The starting design, a 90-residue minibinder, laid two helices against a largely helical face of its target, a hemerythrin-like domain-containing protein from Chytridiomycetes.

Target sequence: MDPYTNWSATLKSFHDHFRRDLCRLIQEAESLKRKSPKPLLRSTAQYLSYLHTHHTIEDRRIFPFLARKMDVSGFAKDHKQLEKIMEKIEQTCEEEKRKGERCQEEETFDVEGFTKLLKELRDLVFPHMRLEEDLTAPEKMKSLFSPEEMRLMLS

Starting design: SKKEMLELLDKIEKMAFAALMRKFREGPERIEEIVEDLPGEDDEEKEKLAEMLGPMLHKMTMKIAQKALKVIDKMRKMIEEEFGDDDDDD

Predicted structure:
């Protein structure tokens, strides 16, 4: 088993799921019409919670390993930029949940505004994920780390 | 001492992340094995099932990771509250 290819495939697998799920959330928002937004909001909050967790694993484990041989400050800066839009979306989900708990149902959900925020997240996180994949591609990692170092990080 | 407890927690965190990374690497391979072992299913049904199981495994993995991080962060906070905020000048 090639540790460089294994690393690249693992990272891409995580990112493929996050990309697919965000696309699904955007499609759900675009087709919401008059359906209740509650399932969309719940799914979005869960997605963001998991994306935060993924970024935390990268910040605490992956980036410190990479930093031994490459500049990862751009990745960390991207995570901080992404956190801003993620917090805005999370706040929207929480506000709409509180409206439901207070039975203020005459107020309509701004689905177009919410969709725009999801697309803003997409436009920031997809290039970020692609950059991580490109800069840690197998040939790049082979030039920086020995197979033994890669196995220690992956183990 | 506070320093010894934080060093132990850091080792536990590293071990937890390594175990999580191992589980994540093995997940797609396990799905393929499970699906291939299903009797009587044609290739199209197996592929469809694998496409459904992949997202479920991903969500389970992220949920486990999230719980582990929350426990570790809670333990770190408890150690810092018991021993105070700062030992950096030692």
């Amino acid at each position: 088993m090639d540790p460089y290819t294994n690393w690249s495939a693992t990272l891409k697998s995580f990112h493929d799921h996050f990309r697919r799920d965000l696309c699904r959330l955007i499609q759900e928002a675009e087709s919401l019409k008059r359906k209740s937004p509650k399932p969309l909001l719940r799914s979005t909050a869960q997605y963001l919670s998991y994306l935060h967790t993924h970024h935390t694993i990268e910040d605490r484990r992956i980036f410190p390993f990479l930093a031994r041989k490459m500049d990862v400050s751009g990745f960390a800066k991207d995570h901080k930029q992404l956190e801003k839009i993620m917090e805005k979306i999370e706040q929207t989900c929480e506000e709409e949940k509180r409206k439901g708990e207070r039975c203020q149902e005459e107020e309509t959900f701004d689905v177009e505004g919410f969709t725009k925020l999801l697309k803003e997240l997409r436009d920031l996180v997809f290039p970020h994920m692609r950059l991580e994949e490109d800069l840690t591609a197998p040939e790049k990692m082979k030039s920086l780390f020995s197979p033994e170092e890669m196995r220690l990080m992956l183990s | 001492s506070k320093k010894e407890m934080l060093e132990l927690l850091d080792k536990i965190e590293k071990m937890a992340f390594a175990a999580l990374m191992r589980k994540f690497r093995e997940g797609p391979e396990r799905i393929e094995e499970i699906v291939e072992d299903l009797p009587g299913e044609d290739d199209e049904e197996k592929e469809k099932l694998a496409e459904m199981l992949g997202p479920m495994l991903h969500k389970m993995t992220m949920k486990i990771a999230q719980k582990a991080l929350k426990v570790i962060d809670k333990m770190r906070k408890m150690i810092e509250e018991e021993f105070g905020d700062d030992d950096d000048d030692d």

From the binder's first helix, Glu13 formed a salt bridge with target Arg60, Phe17 rested on target Arg60 and Arg61, and Phe24 covered target Thr10, Ser13 and Phe14. From the second, His58 and Met62 lay against target Phe14 and Phe18, Gln66 hydrogen-bonded to target Ser49, and Asp73 paired with target Arg60. All structures and binding outcomes here came from computation, not experiment. Each trial modified the best design so far, the incumbent.

The first trial, Lys14 to Met with Arg25 to Gln, was predicted to destabilize the complex. In the first helix, Lys14 had grazed target Arg61 and Arg25 had rested on target Asn6. The variant could not be placed with confidence, leaving the responsible substitution unclear.

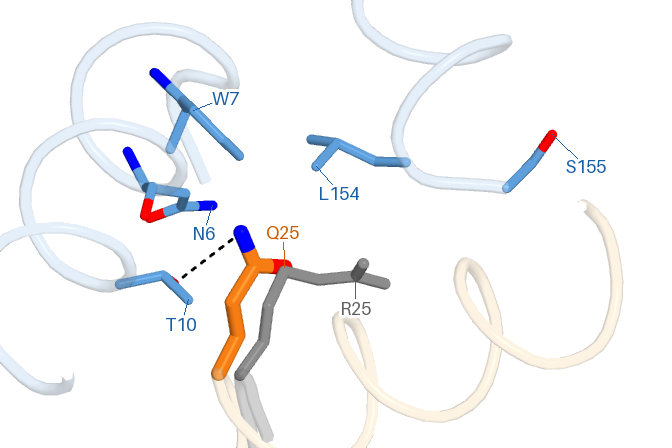
Arg25 to Gln near target Asn6, Trp7 and Thr10, with the old side chain gray, the new one orange and target residues blue. The close-ups each come from a single predicted structure, whose polar contacts are dashed; only those that persist from model to model count as bonds in the text.

With Glu51 to Asn, in the second helix, the modelled interface improved. Glu51 had no steady partner, and Asn51 only brushed target Arg20, but binder Asp10 and Glu13 both gained salt bridges to target Arg61. The benefit may therefore have been indirect, through a shift in how the binder sat. Asn51 was carried forward.

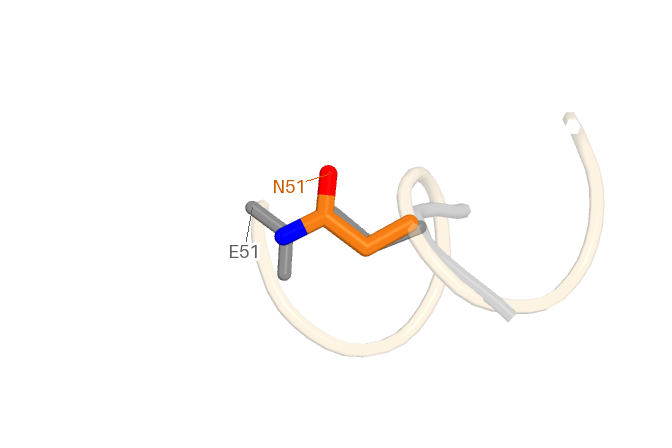
Glu51 to Asn, with no target residue near enough to be drawn.

Phe24 to Leu was predicted to diminish binding. The ring had spanned target Ser13 and Phe14, whereas leucine reached only Phe14, and binder Met21 and Thr61 lost their contacts with that residue. A broad aromatic face probably filled this patch better than a smaller, branched side chain.

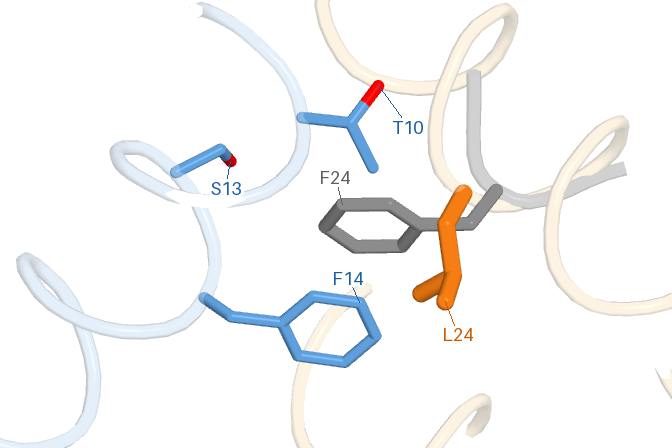
Phe24 to Leu beside target Thr10, Ser13 and Phe14.

When Ala19 to Asn was paired with Lys59 to Val, the modelled interface deteriorated. Position 19 had no steady target contact in either form. Valine removed a positive charge near target Arg24 and lay against target Tyr50, while binder Gln66 gained packing with target Tyr50 and Thr53. These seemingly helpful changes did not explain the decline.

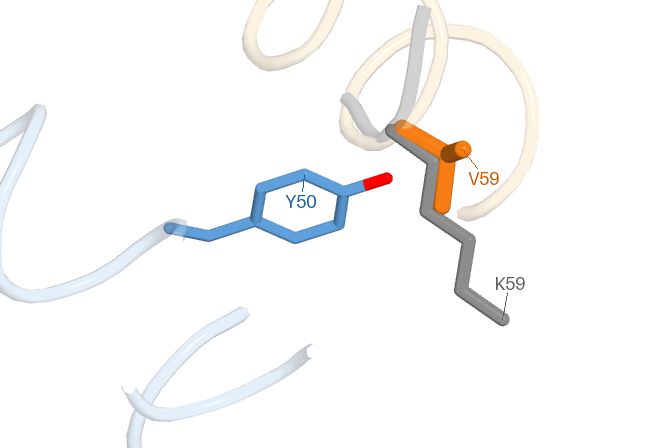
Lys59 to Val beside target Tyr50.

Lys14 to Glu together with Gly54 to Phe was predicted to destabilize the complex severely. Lys14 had lain against target Arg61 despite their like charges, and Gly54 had skimmed target His17. No reliable arrangement emerged for the variant. A bulky ring may have crowded the space glycine left open, but the charge reversal could also have been responsible.

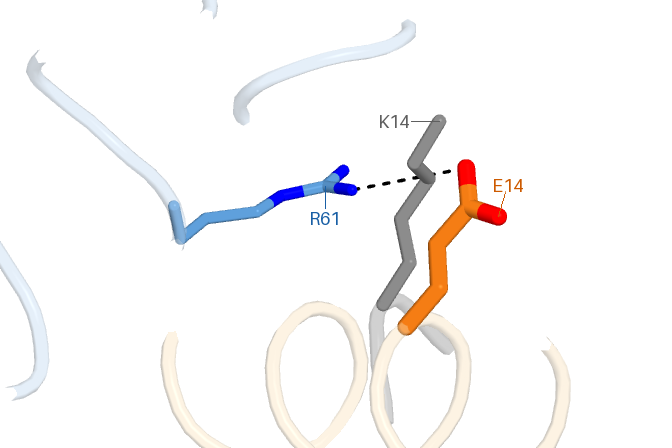
Lys14 to Glu beside target Arg61.

Ala19 to Lys left predicted binding essentially unchanged. Neither side chain engaged the target steadily, consistent with a position outside the interface. Binder Phe17 picked up a contact with target Ile62, but the incumbent stayed.

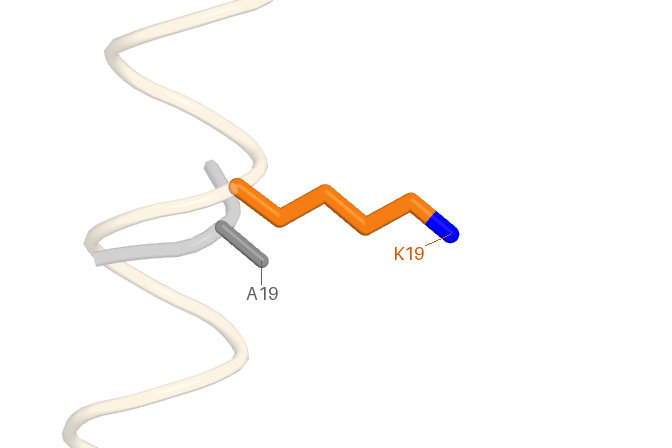
Ala19 to Lys, with no target residue within drawing range.

Combining Ala19 to Asn with Lys59 to Arg, the next trial left the modelled interface about as it was. Asn19 again had no partner, while Arg59 settled on target Tyr50, and neither was kept. This variant differed from the valine version only at position 59, suggesting that a long, basic side chain suited that spot better than a short, branched one.

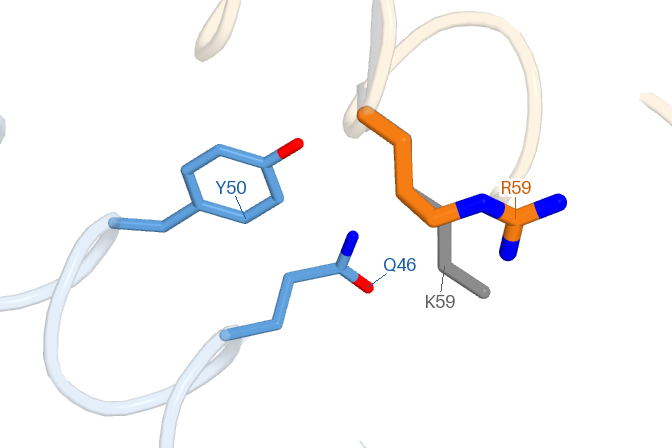
Lys59 to Arg near target Gln46 and Tyr50.

Arg25 to Gln, now accompanied by Pro55 to Gly, was predicted to boost binding. Where arginine had merely rested on target Asn6, the glutamine amide hydrogen-bonded to target Asn6 and Thr10. Glycine gave up most of proline's contact with target His17, but may have relieved strain in the second helix. Either could have helped, and both were kept. The result also cast suspicion on Met14 in the first trial, although the background had changed.

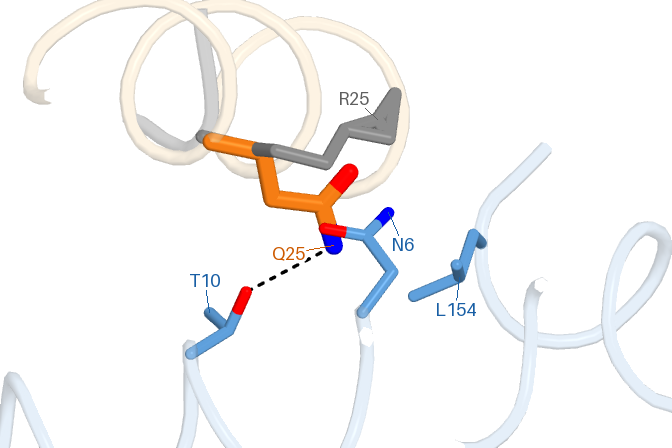
Arg25 to Gln near target Asn6, Thr10 and Leu154.

The modelled interface improved with Phe17 to Val and Ala68 to Met. Valine retained the contact with target Arg61 but gave up target Ile57, and position 68 made no steady contact before or after. Binder Ala18 now reached target Leu154, while binder Met21 left target Phe14. A smaller residue at 17 perhaps let the first helix settle differently, though the substitutions were not separated. Both entered the incumbent.

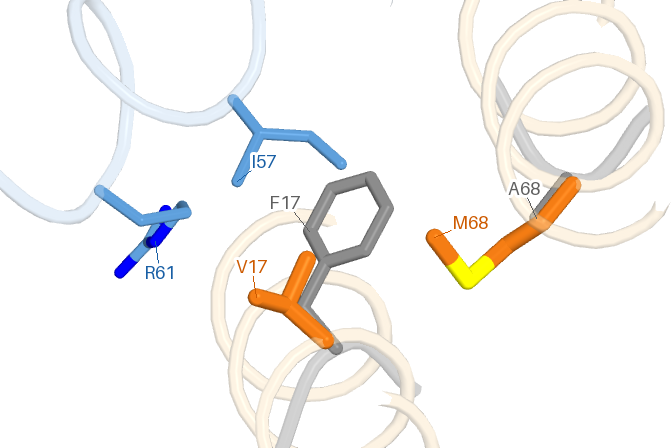
Phe17 to Val and Ala68 to Met, with target Ile57 and Arg61.

Glu13 to Ala was predicted to diminish binding sharply. The glutamate had formed salt bridges with target Arg60 and Arg61, which a methyl group cannot do, and without it no dependable model of the complex was obtained. This lone substitution marked the carboxylate as a likely anchor.

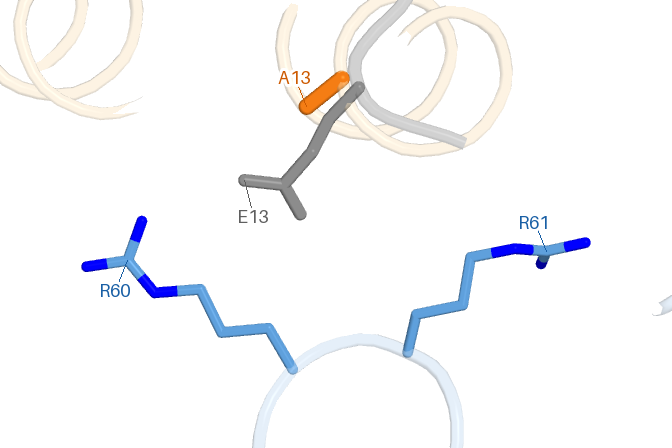
Glu13 to Ala beside target Arg60 and Arg61.

Lys59 to Arg with Arg76 to Tyr made no appreciable difference to predicted binding. Arg59 kept lysine's contact with target Tyr50 without its closeness to target Arg24. Tyr76 removed a like charge near target Arg60 but scarcely reached that residue. Easing these apparent repulsions was not enough, and the incumbent stood.

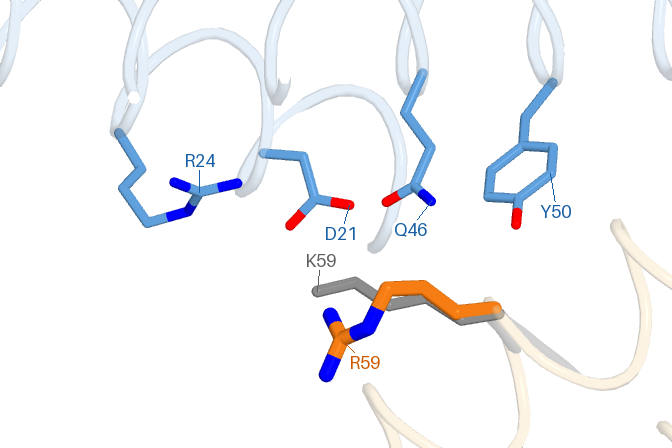
Lys59 to Arg among target Asp21, Arg24, Gln46 and Tyr50.

Val17 to Ile plus Ala18 to Glu was predicted to destabilize the complex. Isoleucine regained target Ile57, and Glu18 added a salt bridge to target Arg61 while retaining alanine's contacts with target Leu154 and Ser155. However, binder Asp10 and Glu13 lost their bridges to that arginine, and binder Gln66 lost a hydrogen bond to target Thr53. The new acid may have drawn the arginine from its established partners, or the added bulk may have shifted the helix.

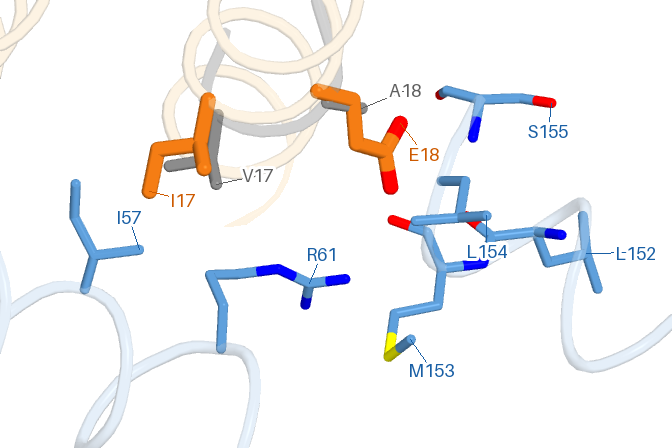
Ala18 to Glu and Val17 to Ile near target Ile57, Arg61, Leu154 and Ser155.

After Lys14 to Leu and Phe24 to Val, the modelled interface deteriorated. Leucine lay on target Arg61 as lysine had, while valine kept target Phe14 and exchanged target Ser13 for Thr10. Binder Arg22 gained a hydrogen bond to the backbone of target Ser155, but binder Ala18 slipped off target Leu154. The decline fitted the earlier cost of shrinking Phe24, although Leu14 may have contributed.

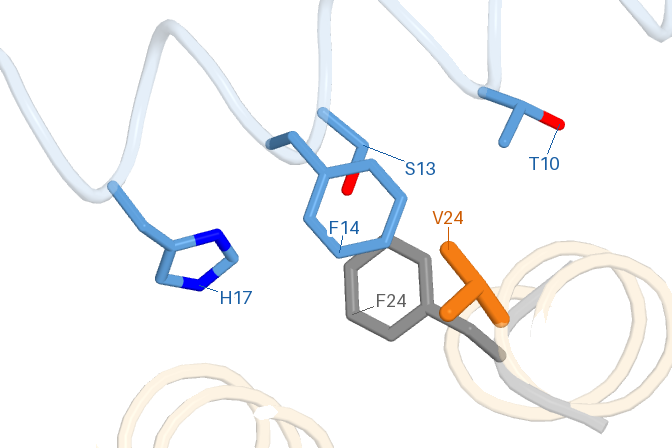
Phe24 to Val near target Thr10, Ser13, Phe14 and His17.

Arg22 to Gly with Glu29 to Lys was predicted to diminish binding. Arg22 had hydrogen-bonded to the backbone of target Leu154, and glycine offered no replacement. Lys29 only grazed target Met1 and Asn6, where glutamate had no steady contact. The lost bond and glycine's tendency to loosen helices were both plausible causes.

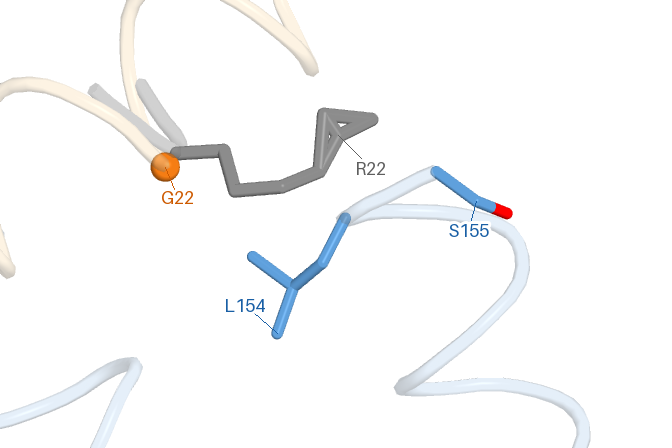
Arg22 to Gly near target Leu154 and Ser155.

Pro28 to Ile with Lys59 to Arg was predicted to stabilize the complex greatly. Proline had no steady partner, whereas isoleucine lightly touched target Ser13 and His17; Arg59 stayed on target Tyr50, clear of target Arg24. Binder Gln25 traded its hydrogen bonds to target Asn6 and Thr10 for one to target Ser13 and packed against target Ala9, while binder Asn51 hydrogen-bonded to target Arg20. Arg59 had appeared in neutral pairs before, so removing proline's backbone constraint may have mattered more, but Ile28 was never tested alone. Both were kept.

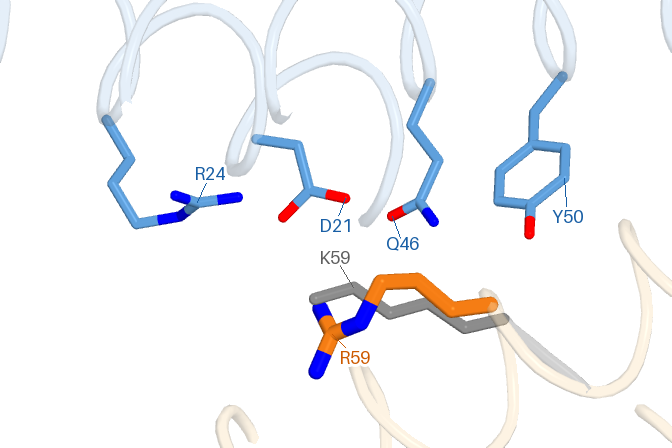
Lys59 to Arg alongside target Asp21, Arg24, Gln46 and Tyr50.

That variant was the best overall, with a confidently modelled interface and predicted binding far above the start. It carried Val17, Gln25, Ile28, Asn51, Gly55, Arg59 and Met68.

Final design: SKKEMLELLDKIEKMAVAALMRKFQEGIERIEEIVEDLPGEDDEEKEKLANMLGGMLHRMTMKIAQKMLKVIDKMRKMIEEEFGDDDDDD

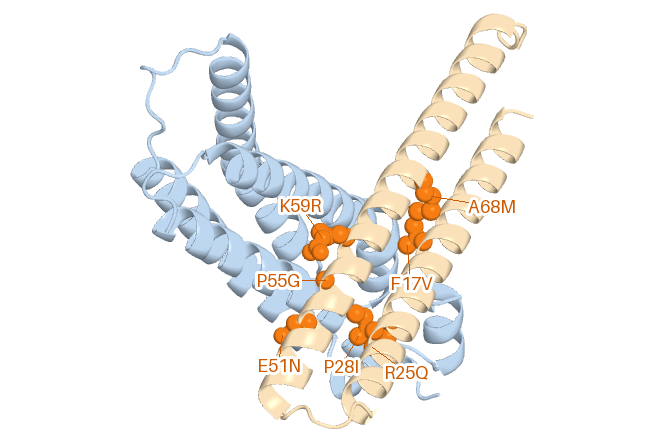
The final complex, with the target pale blue, the binder pale orange and side chains differing from the start as orange spheres.

Taken together, the predictions favored acidic binder residues facing target Arg60 and Arg61: Glu13 above all, supported by Asp10 and Asp73. They favored an aromatic ring at binder position 24 over target Ser13 and Phe14. Binder His58 and Met62 covered the neighbouring aromatic surface and Gln66 bonded to target Ser49 and Thr53, though these were never varied. Around that core, the preferred binder had amides at 25 and 51, a small hydrophobic residue at 17, arginine at 22 reaching the target backbone, and a long basic side chain at 59 on target Tyr50. It also lacked the prolines at 28 and 55, each replaced as part of a pair.

The clearest changes to avoid were removing the charge of Glu13 and shrinking Phe24. Paired trials also cautioned against replacing Lys14 or placing an acid at 18, glycine at 22, a bulky ring at 54 or valine at 59.